# Redesigning a minibinder against an archaeal DUF7768 protein

The target was a DUF7768 domain-containing protein from Archaea, possibly a single domain of it. Its binding site spanned helices and loops rich in charged side chains.

Target sequence: MTKLVFIAHPISGNIKDNVKNILEICKKVHTKDIIPIAPYLTAFQYLDNEIKDDKERGVQANEEFFKRKIIDELWLCGDKISKGMREEIKLSKENNIPIKFYNKELEKEL

Starting minibinder: MTLRERIKKLRTKLTFALEDYEEIGGEIKNAAAKIAELLSSPGGEEKAREVMKWKEEQKREQERALREAKRLARELRRLLEELEKEEGEEN

Computed backbone of the complex, before any changes:
């Protein structure tokens, strides 16, 4: 059975490098058994986080993926656990979604 | 909760406070660039004012994150000193 995996990764800061790294991770892990998703990348194309209404819409849209139990696993990626990732961890726990450490070093931070 | 467990919790909280400080700093920089872009466009002044207001809110949030980090660092130092005394006394 194919797993749908949410790729949690820092975005803010060096946005271009972060997006590039997320896409590289997605390409590497996408197999017949694993489908990676990063829905916030799509929202980023048309929502501005610096506009209050857009930020609220983006947060709500992200939450729906967790609440509807579409996600089989949350994968923690990147070099730190950002504010956004902490929210996704909380949502995963609230919705009984297993959390995995793609970067093993992140386990020390929790 | 043991002293070592309290220290571990404080280290995690301090790490997050410092990372929040840096993350908010990046958001402020991005907002400044967005403001400049909006002010260069006809009709962008109203949205620029919205982003300016948001940017000022982020500056206050960043100051709070820094104050929290300083508070946590002081408490962590205190607990580390307490741990050193406790381990020295067990000799």
């Amino acid at each position: 059975m194919t797993k749908l995996v949410f790729i949690a990764h820092p975005i803010s800061g060096n946005i271009k490098d972060n997006v590039k790294n997320i896409l590289e991770i997605c390409k590497k892990v996408h197999t017949k058994d694993i489908i990676p998703i990063a829905p916030y990348l799509t929202a980023f194309q048309y929502l501005d986080n610096e506009i209050k209404d857009d930020k609220e819409r983006g947060v709500q849209a992200n939450e729906e993926f967790f609440k509807r139990k579409i996600i089989d696993e949350l994968w923690l990626c990147g070099d730190k656990i950002s504010k956004g990732m902490r929210e996704e961890i909380k949502l995963s726990k609230e919705n009984n979604i297993p959390i995995k450490f793609y970067n093993k070093e992140l386990e020390k931070e929790l | 909760m043991t002293l070592r467990e309290r220290i571990k919790k404080l280290r995690t909280k301090l790490t997050f406070a410092l990372e929040d400080y840096e993350e908010i700093g990046g958001e402020i920089k991005n907002a400044a660039a967005k403001i400049a872009e909006l002010l260069s466009s006809p009709g962008g002044e109203e949205k620029a004012r919205e982003v300016m207001k948001w940017k000022e809110e982020q500056k206050r949030e960043q100051e709070r994150a820094l104050r929290e980090a300083k508070r946590l660092a002081r408490e962590l130092r205190r607990l580390l000193e307490e741990l050193e005394k406790e381990e020295g006394e067990e000799n």

At the outset, the binder's first helix lay against target Lys80, Lys83 and Arg86 and reached to Asp48, while its second helix rested on target Glu50 and Ile51. All structures and binding effects described here were computed, not measured.

## Trial 1: Ile24Thr

Given Ile24Thr, the model expected better binding than for the starting design. Binder Ile24, in the first helix, had only grazed target Lys83, and the smaller, polar threonine made no lasting contact. The benefit may have been indirect: salt bridges appeared from binder Glu19 to target Arg86 and from binder Lys34 to target Glu50, although binder Glu27 also came near that like-charged Glu50. The change was carried forward.

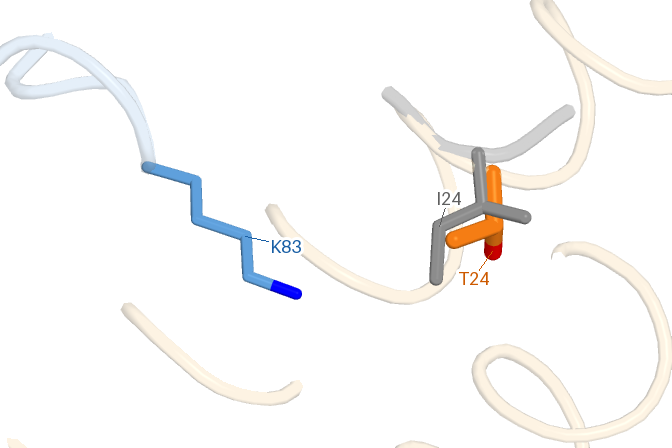
Ile24Thr beside target Lys83, with the old side chain gray, the new one orange and the target's residues blue. Each close-up shows one of several predicted models, with close polar atoms joined by dashes; the text counts only contacts that most of the models share.

## Trial 2: Thr12Val+Glu19Lys+Asp20Asn+Glu23Ser

For Thr12Val+Glu19Lys+Asp20Asn+Glu23Ser, the model indicated severely impaired binding. It could not place the variant reliably, leaving only the old contacts as clues. Valine lacked the hydroxyl of binder Thr12, which had hydrogen-bonded to the backbone of target Glu109, and both acids paired with target Arg86 were gone. Binder Glu23 had also touched target Ser12, so no single change could be blamed.

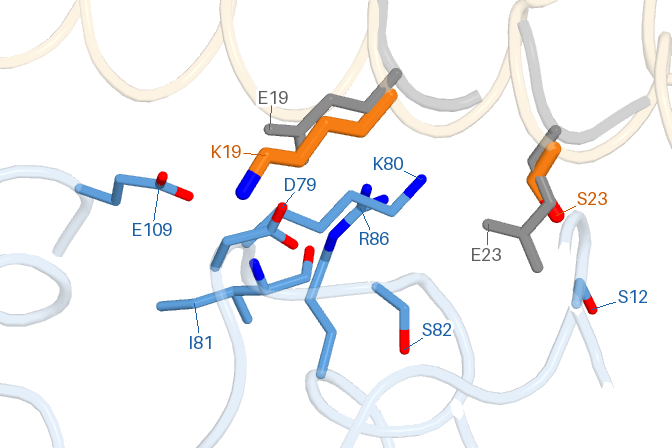
Glu19Lys and Glu23Ser laid onto the earlier design's pose, near target Ser12, Lys80, Arg86 and Glu109.

## Trial 3: Thr12Arg+Asp20Glu+Lys34Asn+Lys47His

The predicted affinity of Thr12Arg+Asp20Glu+Lys34Asn+Lys47His sank far below that of the best design so far. Binder Lys34 and Lys47, one on each helix, had both formed salt bridges with target Asp48. Neutral asparagine and mostly uncharged histidine would be poor substitutes, but the binding arrangement was uncertain and the other changes may have contributed.

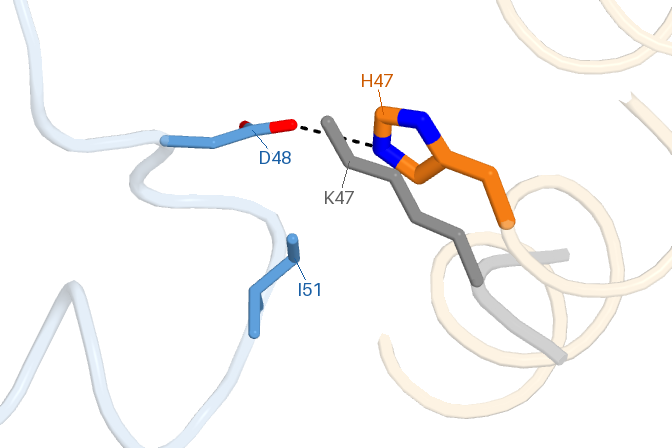
Lys47His with target Asp48 and Ile51.

## Trial 4: Lys34Ile

In the Lys34Ile variant, the modelled interaction was greatly weakened, and no dependable complex emerged. The lysine had paired with target Asp48 and Glu50. Isoleucine offered neither its reach nor its charge, suggesting that this acidic loop needed a positive partner.

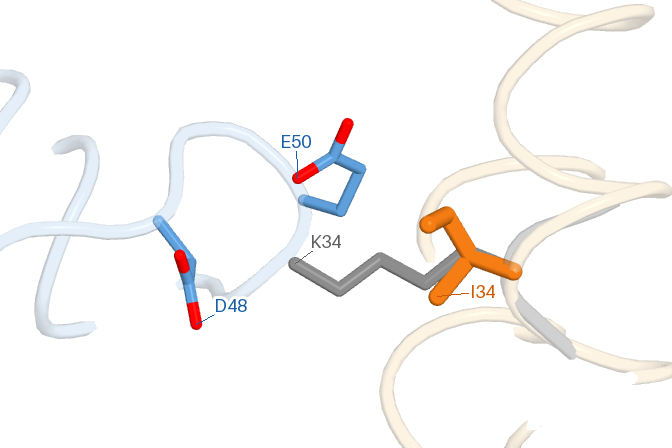
Lys34Ile superimposed on the earlier pose, with target Asp48 and Glu50.

## Trial 5: Lys8Arg+Glu23Gln+Lys34Tyr+Lys47Thr

Lys8Arg+Glu23Gln+Lys34Tyr+Lys47Thr brought a large predicted impairment, with the binder's position unresolved. Binder Lys8 had only brushed target Leu110, and binder Glu23 had leaned on target Ser12. Removing both lysines facing target Asp48 seemed the likelier cause, though this trial could not separate the effects.

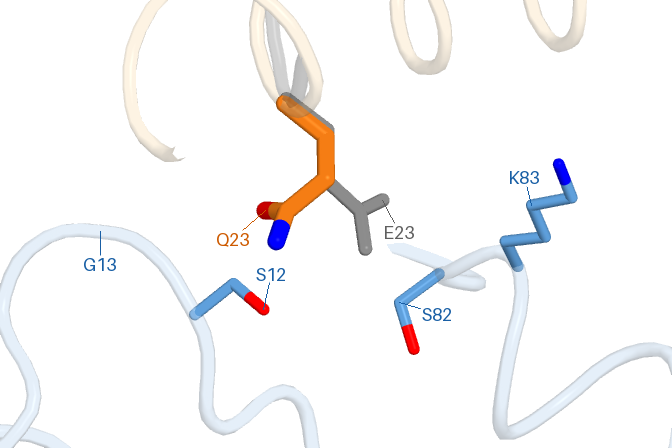
Glu23Gln laid onto the earlier pose, with target Ser12, Gly13, Ser82 and Lys83.

## Trial 6: Phe16Val

With Phe16Val, binding was expected to diminish. The phenylalanine, in the first helix, had lain against target Arg86 and Glu109, and its backbone had hydrogen-bonded to that arginine. Valine probably covered less of these long side chains than a flat ring could, although its own contacts could not be established.

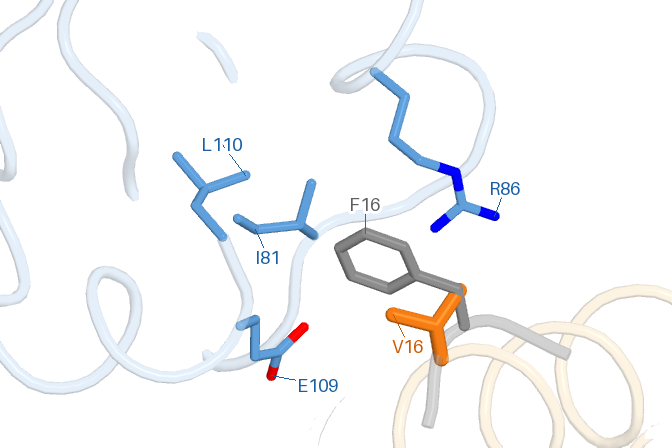
Phe16Val among target Ile81, Arg86, Glu109 and Leu110.

## Trial 7: Lys47Glu

The model's output for Lys47Glu was impaired binding. Glutamate still touched target Ile51, but the attraction to target Asp48 became a meeting of negative charges. Binder Lys34 also lost its bridge to target Glu50. Keeping the nonpolar contact apparently could not offset the reversed charge.

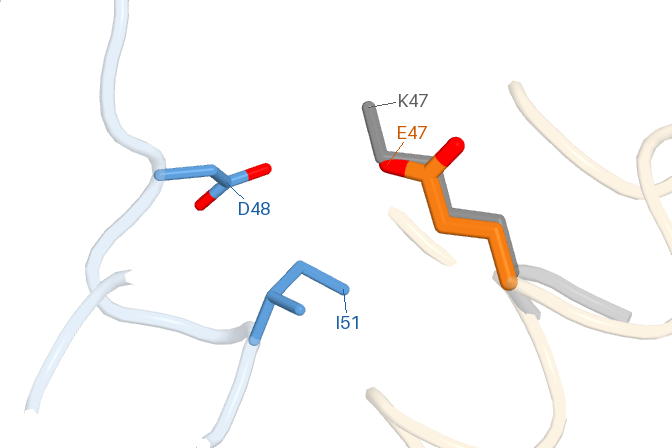
Lys47Glu with target Asp48 and Ile51.

## Trial 8: Lys47Phe

The Lys47Phe variant's computed affinity fell far below that of the best design so far. A ring might have suited nonpolar target Ile51, but it could not form a salt bridge with target Asp48, and the model found no convincing placement. Together with Lys47Glu, this pointed to a need for positive charge here.

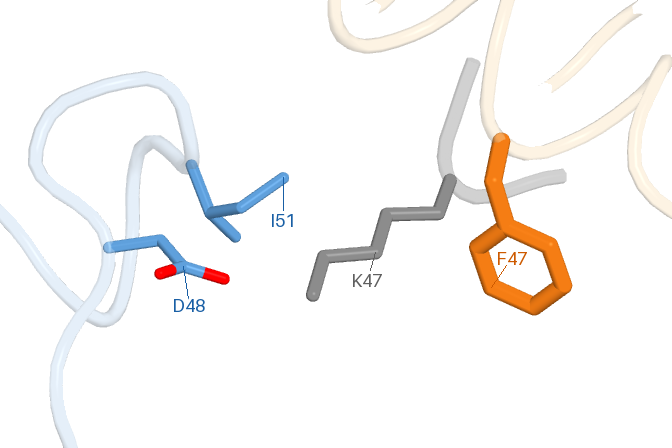
Lys47Phe superimposed on the earlier pose, with target Asp48 and Ile51.

## Trial 9: Asp20Glu

In the Asp20Glu variant, the predicted interaction was weakened. The longer acid reached from the first helix to target Lys83 as well as Arg86, while binder Glu19 lost its bridge to that arginine. Aspartate may simply have fitted the spacing better, a reminder that a new salt bridge need not be a net gain.

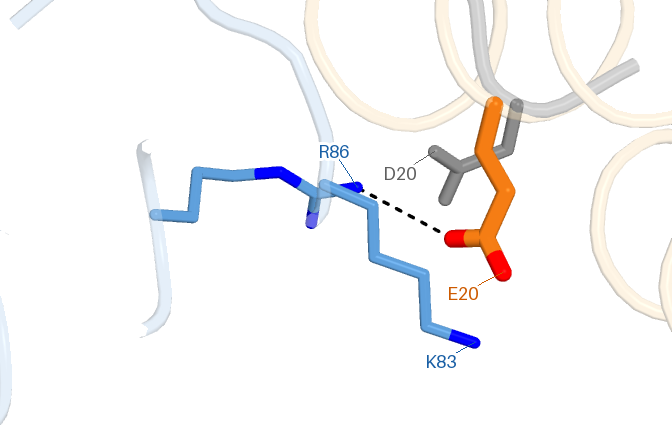
Asp20Glu with target Lys83 and Arg86.

## Trial 10: Glu19Asn

Glu19Asn brought a large predicted improvement. This first-helix glutamate had bridged to target Arg86 but also sat near negatively charged target Glu109. Asparagine gave up the bridge, stayed against target Lys80, and hydrogen-bonded to target Glu109 and the backbone of target Ile81. Its neutral amide, which can both donate and accept hydrogen bonds, plausibly turned repulsion into attraction.

Elsewhere, binder Thr15 met target Glu109, binder Glu22 paired with target Lys80, and binder Asn30 hydrogen-bonded to the backbone of target Gly13. The change was kept alongside Ile24Thr.

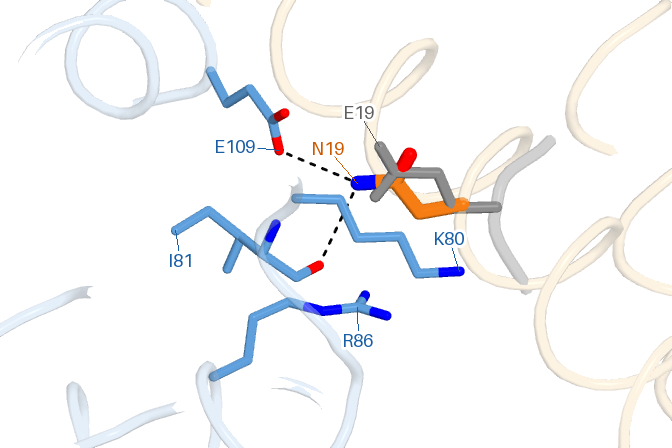
Glu19Asn among target Lys80, Ile81, Arg86 and Glu109.

## Trial 11: Thr12Ser

Given Thr12Ser, the model expected essentially unaltered binding. Serine kept the hydrogen bond to the backbone of target Glu109 and the contact with target Leu110, suggesting that threonine's methyl group was dispensable. Binder Phe16 gained contact with target Glu109, while binder Lys8 lost a hydrogen bond to the backbone of target Leu110. The variant was set aside.

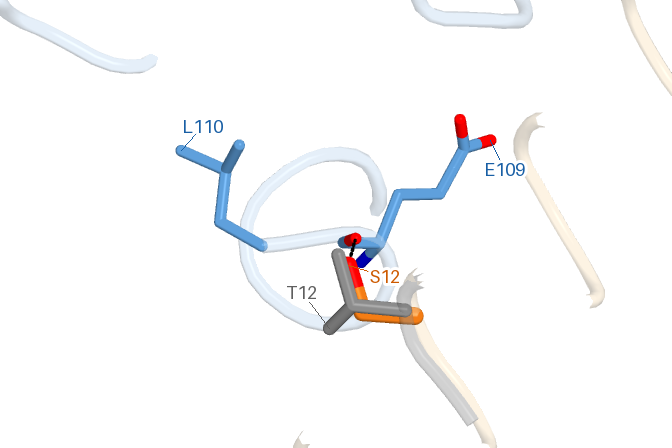
Thr12Ser with target Glu109 and Leu110.

## Trial 12: Asp20Asn

For Asp20Asn, the calculation returned impaired binding. The salt bridge to target Arg86 became a hydrogen bond from a neutral group. Because asparagine is about the size of aspartate, charge seemed to matter here, just as Asp20Glu had implicated length.

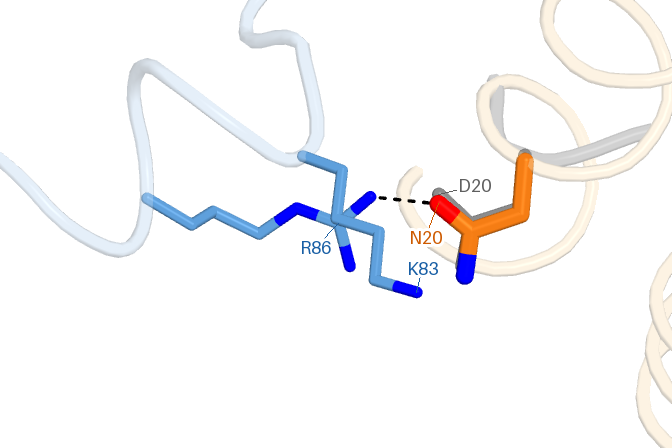
Asp20Asn with target Lys83 and Arg86.

## Trial 13: Glu22Asp

The Glu22Asp variant's predicted affinity stayed about level with the best design so far. The shorter acid lost the salt bridge to target Lys80 and only skimmed that residue, so this bridge probably contributed little. The binder kept Glu22.

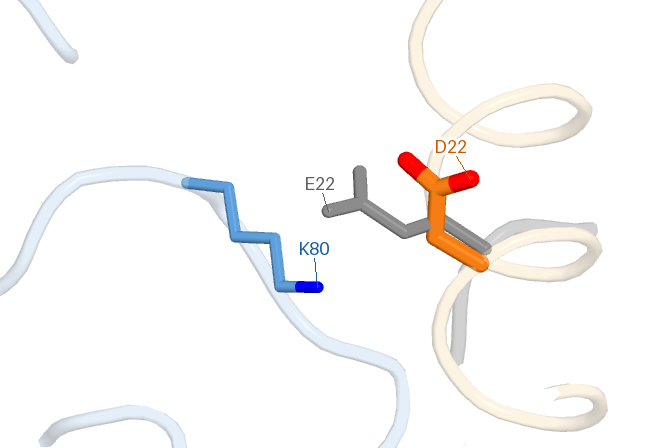
Glu22Asp beside target Lys80.

## Trial 14: Thr12Ser+Glu23Asp+Ala73Gly+Glu81Lys

In the Thr12Ser+Glu23Asp+Ala73Gly+Glu81Lys variant, the modelled interaction was strengthened. Binder Asp23 stayed against target Ser12 and traded glutamate's hydrogen bond to the backbone of target Lys83 for a salt bridge with target Lys80. Binder Glu27 shifted its hydrogen bond from target Ser12 to the backbone of target Gly13.

The binder's own Ser12 still bonded to the backbone of target Glu109, a residue that binder Phe16 now touched, but binder Ser12 and Lys8 lost their holds on target Leu110. Binder positions 73 and 81, in the second helix, made no persistent target contact before or after. Since Thr12Ser alone had been neutral, Glu23Asp was a plausible contributor, but it was never tested alone. All four changes were carried forward.

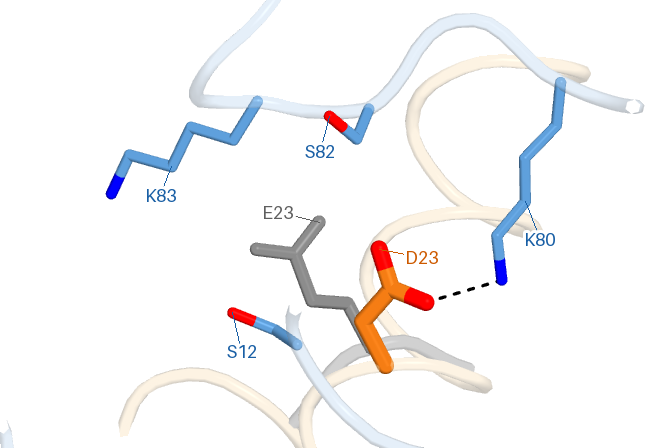
Glu23Asp with target Ser12, Lys80, Ser82 and Lys83.

## Trial 15: Asn19Phe+Glu22Asn+Glu50Asp+Val51Ala

Asn19Phe+Glu22Asn+Glu50Asp+Val51Ala brought a severe predicted impairment and no trustworthy complex. Phenylalanine could not reproduce the side-chain hydrogen bonds of binder Asn19, and binder Asn22 had no charge to offer target Lys80. In the second helix, binder Glu50 and Val51, which had touched target Ile51 and Glu50 respectively, were both shortened. Any of these losses could have mattered.

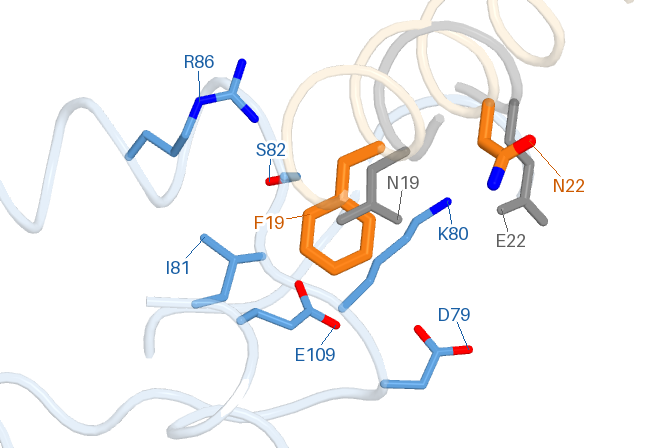
Asn19Phe and Glu22Asn laid onto the earlier pose, near target Lys80, Ile81, Arg86 and Glu109.

## Trial 16: Lys34Glu

Given Lys34Glu, the model expected sharply diminished binding and could not settle on an arrangement. The lysine had paired with target Asp48, which glutamate would presumably repel. As with Lys34Ile, losing the positive charge appeared costly.

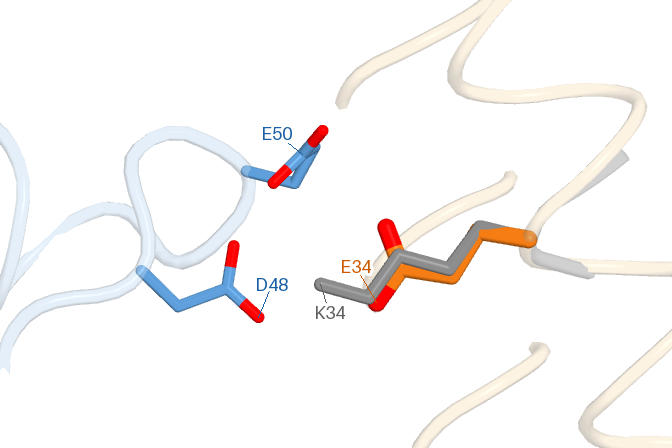
Lys34Glu superimposed on the earlier pose, with target Asp48 and Glu50.

## The resulting design

The best design overall came from trial 14 and carried Thr12Ser+Glu19Asn+Glu23Asp+Ile24Thr+Ala73Gly+Glu81Lys. It was predicted to bind far better than the start, with a confidently modelled interface.

Final sequence: MTLRERIKKLRSKLTFALNDYEDTGGEIKNAAAKIAELLSSPGGEEKAREVMKWKEEQKREQERALREAKRLGRELRRLLKELEKEEGEEN

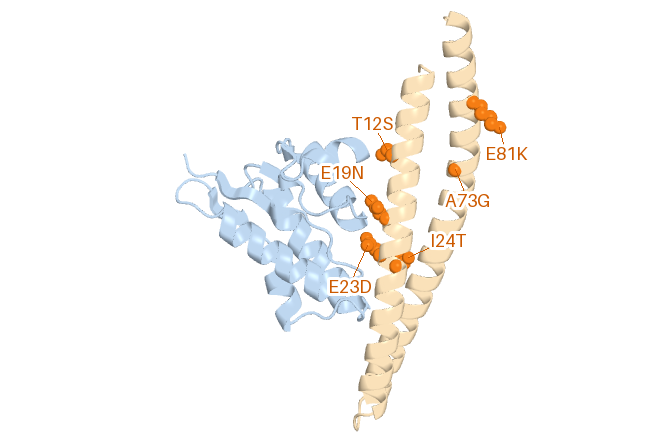
The whole final complex, with the target pale blue, the binder pale orange and side chains that differ from the start as orange spheres.

## What this target wants from a binder

The predictions favored lysines at binder positions 34 and 47, facing target Asp48, and both an aromatic ring at 16 and a short acid at 20, facing target Arg86. At binder position 19, near target Ile81 and Glu109, they strongly preferred neutral, hydrogen-bonding asparagine to glutamate. Threonine was favored over isoleucine at binder position 24, while aspartate at 23 had support only in combination. Binder position 12 accepted serine or threonine, and 22 accepted either acid.

The predictions argued against making either key lysine nonpolar or acidic, shrinking binder Phe16 to valine, lengthening or neutralizing binder Asp20, and leaving an acid at position 19 beside target Glu109.